# Designing a minibinder against integration host factor subunit beta

The surface covered by this binder combined a largely hydrophobic helix face with an adjoining strand and loops, bordered by charged side chains. It belonged to bacterial integration host factor subunit beta, part of a DNA-bending protein.

Target sequence: MSFSRRPKVTKSDIVDQISLNIKNSNERLEKKYIRLVVDAFFEELKNSLCLNNIIEFRSFGTFELRKRKGRQNARNPQTGEYVNVDDHHVAYFRPGKDLKERVWSIKG

Starting minibinder, 64 residues: SMPVSEMSIDEMRALAEEFKKRPELREAAEAAERLLDKAEKEGGISQERIFAAAILRVLRRLAS

In silico complex, binder last:
């Protein structure tokens, strides 16, 4: 059997790890405040991205929207029907140099 | 009121000044101001602007 799934790390798991890192630095911050800040960060990231901003995080990467060209009169091979796909945007993340180098070095 | 994500840097500074009037929020508001100072020196949307906006969103929620 070749079935395998990698464990999923959630936002809650990240909040737990942040809390541990803070304690290791002789600081203390209640986890509920850590969660509020993490939630707020993702909300602000989404809002800024939806304003079509390019958002760079140094030593990590860049978030931006990319335009995708629509397609007219695409034929659905299952139904034979013709549909139009409108021009649209997709969210795109481009890793920075430091992250690319770290990812390159991982095993497996 | 205006969502923080739509505020200019100057509007975010004004919001931070309001939170500085509350002693329990002052330290976080000053941190946001320092981040806004760095963000203003850079083109585009810097990580500092995103971090400041996140702090101010939390402070607004705590103050409500």
């Amino acid at each position: 059997m070749s079935f395998s799934r990698r464990p999923k790390v959630t936002k809650s798991d990240i909040v737990d790890q942040i809390s541990l890192n803070i304690k290791n630095s002789n600081e203390r911050l209640e986890k509920k405040y850590i969660r509020l800040v993490v939630d707020a960060f993702f909300e602000e990231l989404k809002n800024s991205l939806c304003l079509n901003n390019i958002i760079e995080f140094r030593s990590f990467g860049t978030f931006e929207l990319r335009k995708r060209k629509g397609r007219q009169n695409a034929r659905n091979p299952q139904t034979g029907e013709y549909v139009n796909v409108d021009d649209h945007h997709v969210a795109y993340f481009r890793p920075g140099k430091d992250l690319k180098e770290r990812v390159w070095s991982i095993k497996g | 009121s205006m969502p923080v994500s739509e505020m200019s840097i100057d509007e975010m500074r004004a919001l931070a000044e309001e939170f500085k009037k509350r002693p329990e929020l002052r330290e976080a508001a000053e941190a946001a101001e320092r981040l806004l100072d760095k963000a203003e020196k850079e083109g585009g949307i810097s990580q500092e602007r995103i971090f400041a906006a996140a702090i101010l969103r939390v402070l607004r929620r705590l103050a409500s």

The binder's third helix lay across target L36, V37, A40, F41 and F57, with salt bridges to target E44 and R58 on its flanks. All structures and outcomes here were computed, and binding was never measured.

Each mutant was built on the running best, initially the starting design, and compared with it. Residues belong to the binder unless marked as the target's.

## 1. E48N/R61Y

E48 formed a salt bridge with target R58, while R61 packed against target L36. Replacing both was computed to be strongly unfavorable, and the mutant could not be placed reliably. Neutral asparagine cannot form a salt bridge, a plausible cost, although the tyrosine may also have contributed.

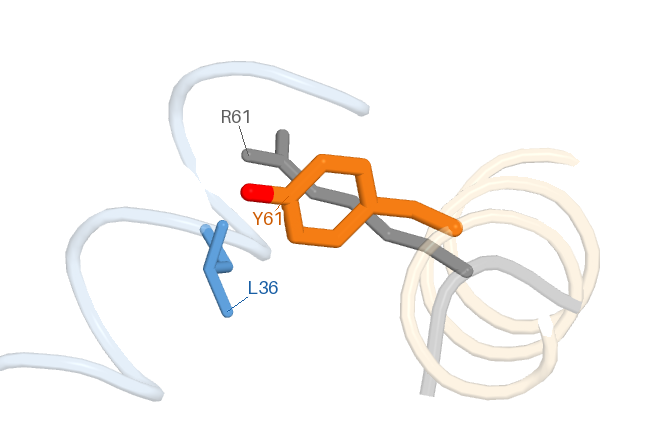
R61Y beside target L36, with the old side chain gray, the new one orange and target residues blue, as in every close-up. Dashes in these pictures mark polar contacts in a single prediction; the discussion ignores those that don't recur across predictions.

## 2. S46G/I50V

S46, in the loop before the third helix, had no steady contact; I50, within that helix, rested on target F41. The pair was computed to be unfavorable, with an uncertain binding arrangement. Glycine could have loosened the loop, or the shorter valine could have left a gap.

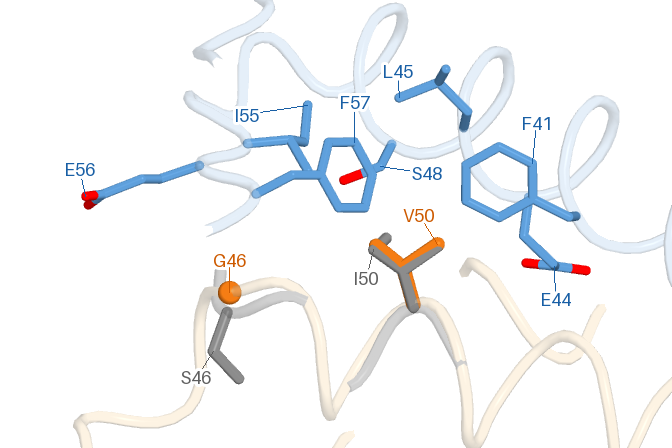
I50V and S46G near target F41, L45, I55, E56 and F57.

## 3. E42D/R57L

E42, on the second helix, paired with target R58. R57 lay against target A40 and E43 and formed a salt bridge with target E44. The computed effect was very unfavorable, leaving no dependable model of the complex. Aspartate has less reach and leucine has no charge, so either salt bridge may have suffered.

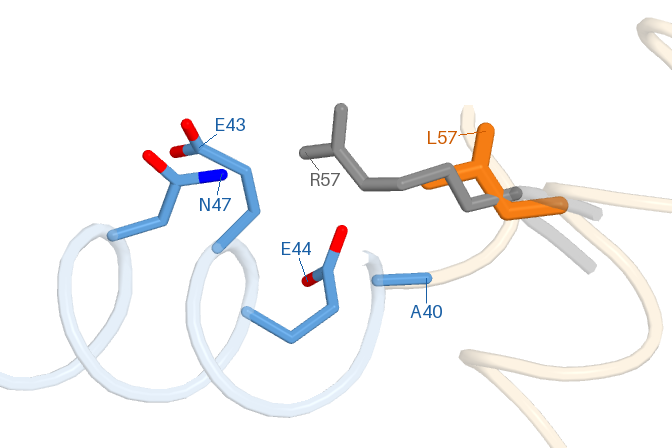
R57L beside target A40, E43, E44 and N47.

## 4. F51Q

F51, on the third helix, packed against target F41 and F57. Glutamine here was computed to be highly unfavorable, and the binder's position became unclear. A polar amide probably suited this oily patch poorly, since burying it without hydrogen-bond partners is costly.

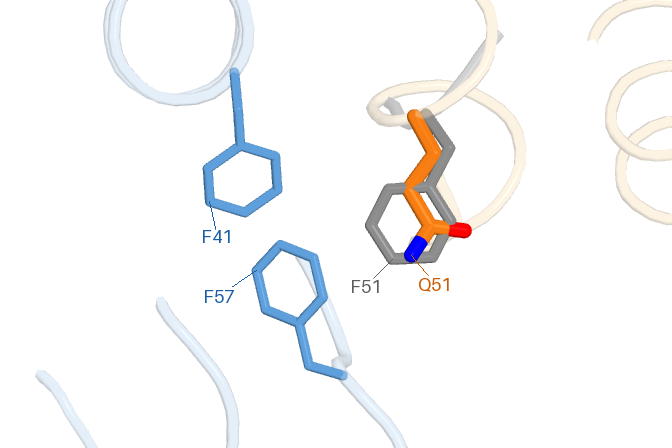
F51Q next to target F41 and F57.

## 5. A54F

One turn further along, A54 sat against target A40 and F41. This substitution came out as strongly unfavorable in the computation, with no trustworthy placement. The helices likely approached too closely here to admit an aromatic ring.

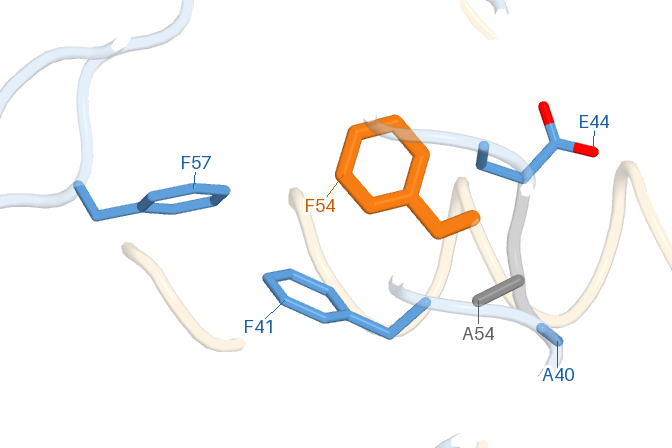
A54F among target A40, F41, E44 and F57.

## 6. S5H

S5, in the N-terminal loop, touched target N47. The change was computed to be about neutral, so it was not kept. Histidine preserved the contact and added a hydrogen bond to target N47, perhaps worth little at an edge where water competes.

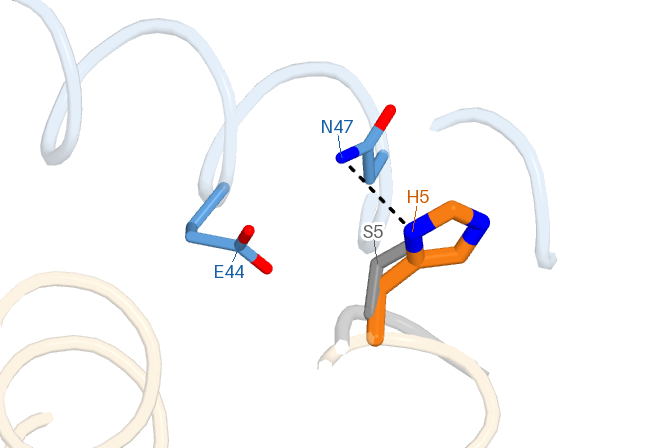
S5H near target E44 and N47.

## 7. V4I/S46N

V4 only grazed target E44, and S46 had no lasting partner. Together the substitutions were computed to be favorable, and this mutant became the running best. I4 still just brushed target E44, and N46 lightly touched target E56. Nearby, I45 gained a backbone-to-backbone hydrogen bond with target E56, and I50 gained packing on target F57. The loop may have settled against the target strand, but neither substitution could be credited alone.

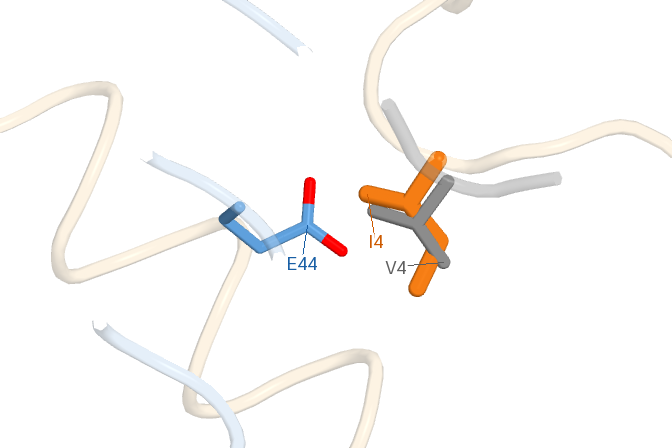
V4I beside target E44.

## 8. F51L

In the running best, F51 leaned on target F41. Leucine was computed to be favorable and was carried forward. It touched target V37 and F41 only lightly. I50 exchanged its contact with target I55 for one with target L45, and E42 lost its salt bridge to target R58. These contacts did not clearly explain the gain. Possibly leucine let the helix reseat while retaining the hydrophobic character that glutamine lacked.

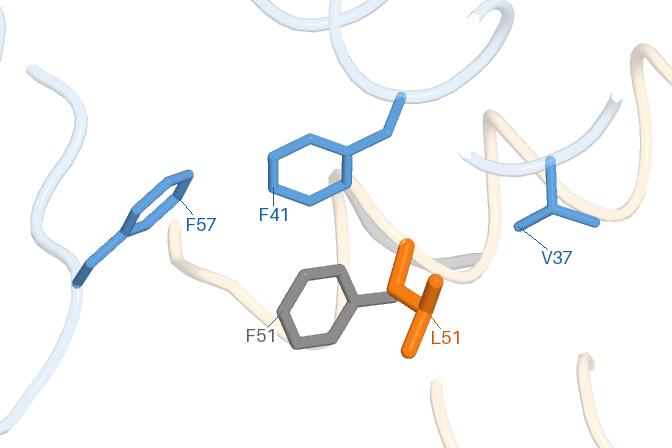
F51L with target V37, F41 and F57.

## 9. I4E/N46D

I4 skimmed target E44, and N46 skimmed target E56 and F57. The computed result was markedly unfavorable, and no convincing complex emerged. Each substitution put a negative charge near a target glutamate, so repulsion at either site was plausible.

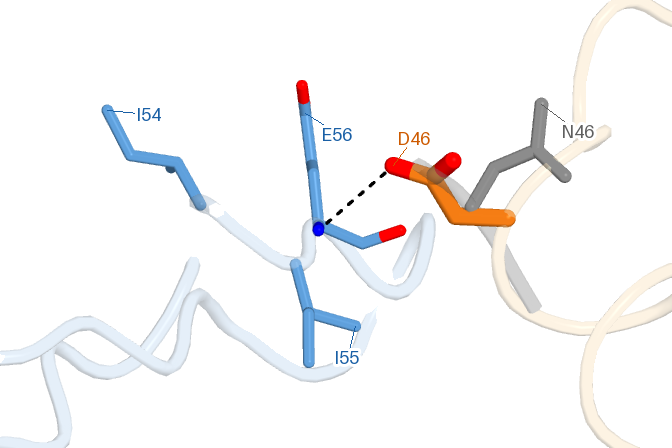
N46D near target I54, I55 and E56.

## 10. I45T

The loop residue I45 packed on target N53 and I55, its backbone hydrogen-bonded to target E56. Threonine was computed to be very unfavorable, with the binder's location left in doubt. Although also branched, it is smaller and more polar, and may have anchored the loop too weakly.

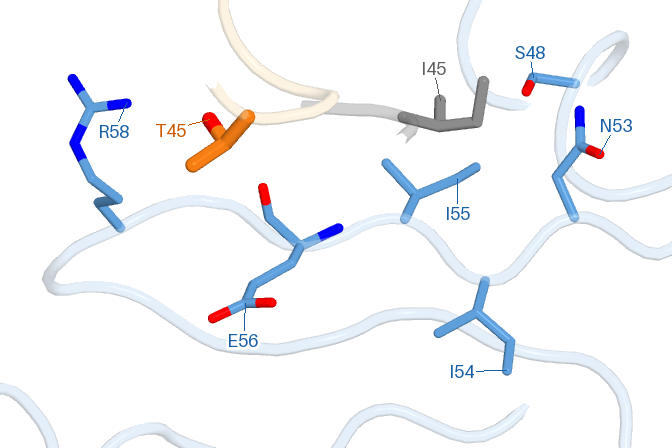
I45T, laid onto the earlier design's pose, with target N53, I55 and E56.

## 11. I4Y

I4 made only glancing contact with target E44. Tyrosine was computed to make little difference and was not adopted. It hydrogen-bonded to target E44 and packed on target E44, N47 and L51. However, S5, I50 and R57 lost their packing on target N47, L45 and A40, respectively, so gains and losses may have cancelled.

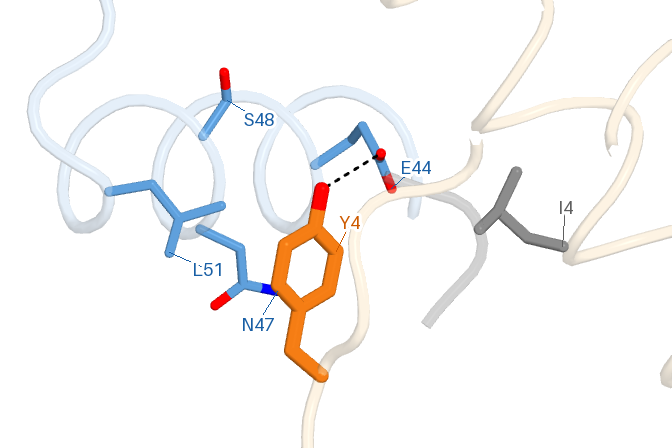
I4Y near target E44, N47, S48 and L51, with the old binder laid onto the new pose.

## 12. M2P

M2, near the N-terminus, made no persistent contact. The computed effect was essentially neutral, and methionine stayed. Proline found no steady partner either, suggesting that this position lay outside the interface.

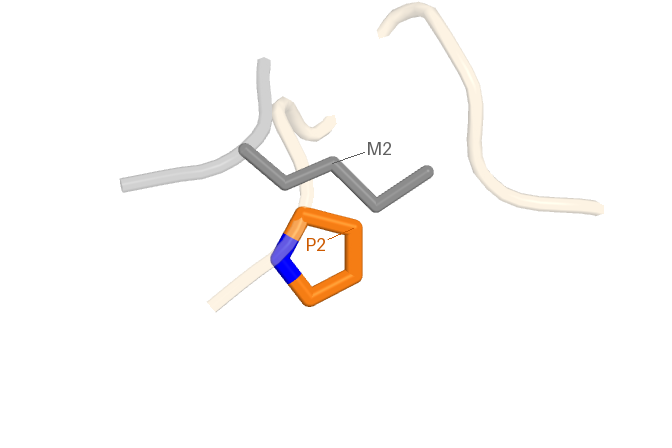
M2P, with no target residue close enough to draw.

## 13. E48V

E48, early in the third helix, formed a salt bridge with target R58. Its replacement was computed to be strongly unfavorable, and the complex could not be modelled with confidence. Valine, like the asparagine in mutant 1, removed the negative charge, which pointed to this ion pair as important. Valine's low helix propensity may have added to the cost.

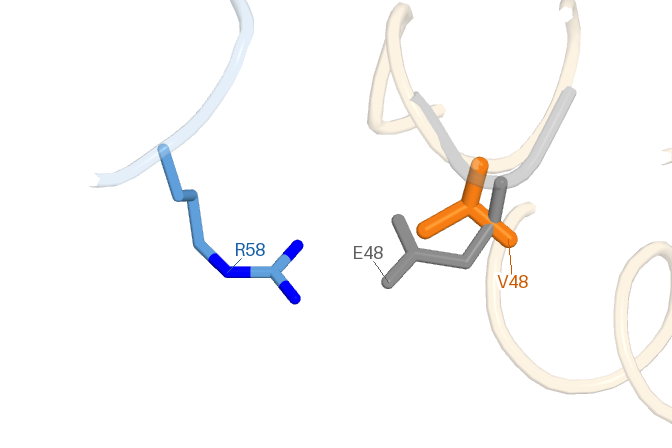
E48V, laid onto the earlier design's pose, beside target R58.

## 14. N46D/R57Q

N46 lightly touched target E56 and F57, while R57 packed on target A40 and E44 and paired with the latter's charge. This combination was computed to be highly unfavorable, with no reliable placement. Repulsion from target E56 or loss of the salt bridge could have been responsible; neither substitution was tested alone.

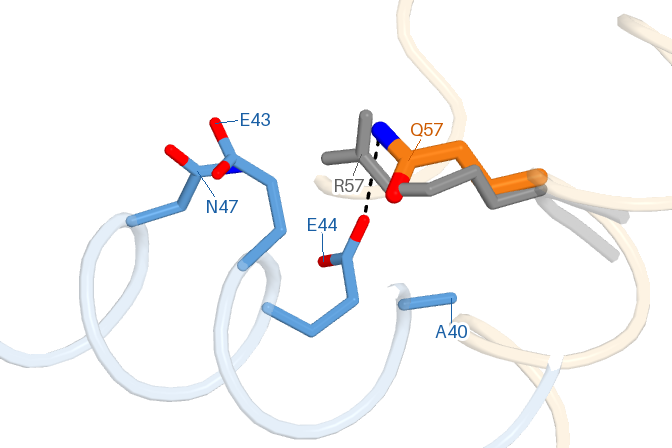
R57Q near target A40, E43, E44 and N47.

## 15. A28K

A28, on the second helix, had no stable contact. Lysine was computed to be favorable, making this mutant the running best. K28 packed on target Y33, probably because its long side chain spanned a gap that alanine could not. Elsewhere, S5 gained a hydrogen bond to target E44, E42 recovered its salt bridge with target R58, and R57 packed on target E43.

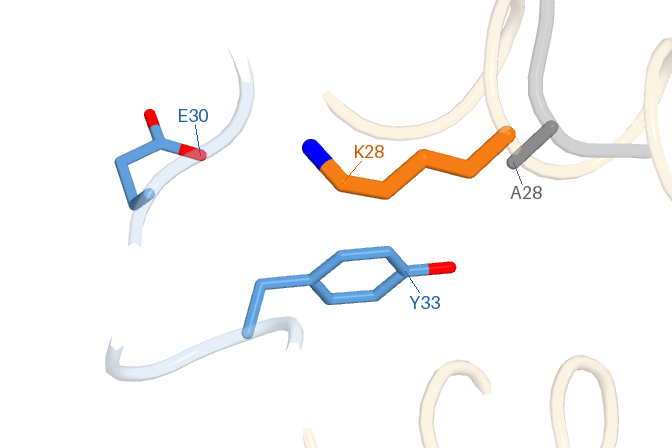
A28K near target E30 and Y33.

## 16. K28V/Q47D

K28 rested on target Y33. Q47, on the third helix, packed on target F57 and R58 and hydrogen-bonded to the latter's backbone. The computed outcome was very unfavorable. V28 had no steady contact, and D47 retained only the packing on target F57. S5 lost its hydrogen bond to target E44, and V58 its contact with target Y33. Both new side chains probably lacked reach, and aspartate also lacks glutamine's hydrogen-bond donor, but their effects could not be separated.

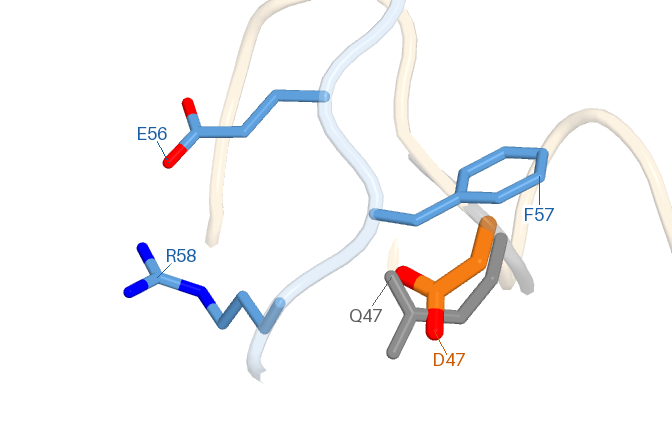
Q47D with target E56, F57 and R58.

## What the predictions favor

Mutant 15 was the best overall, carrying V4I/A28K/S46N/F51L. It was computed to be far more favorable than the start, with a confidently predicted interface.

Final sequence: SMPISEMSIDEMRALAEEFKKRPELREKAEAAERLLDKAEKEGGINQERILAAAILRVLRRLAS

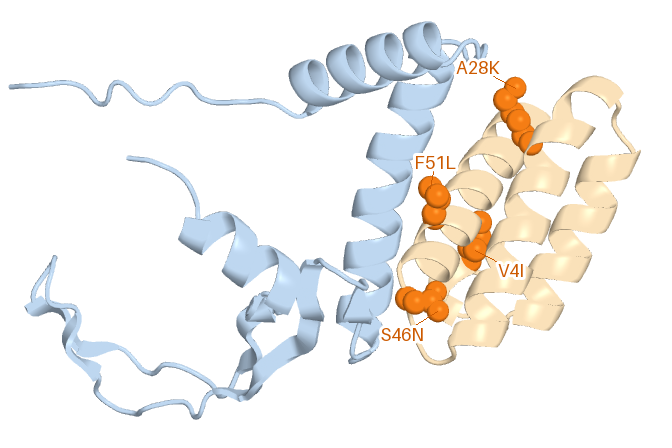
The final complex, with the target pale blue, the binder pale orange and side chains differing from the start as orange spheres.

The predictions favored a closely fitted hydrophobic center around target F41: I50, leucine over phenylalanine or glutamine at 51, and a small alanine at 54. I55 and V58 continued that packing toward target V37. At the edges, they favored isoleucine at 45 against the target strand and lysine at 28 reaching target Y33. I4 and N46 were supported only as a pair.

Around this center, the favored designs kept E48 paired with target R58. They also kept R57 against target E44 and Q47 hydrogen-bonded to the backbone of target R58, though these two were only changed alongside other substitutions.

The predictions argued against bulk at 54, polar side chains at 45 or 51, removing the charge at 48 and, more tentatively, placing acids near target E44 or E56. New N-terminal contacts from H5 or Y4 brought no clear predicted gain.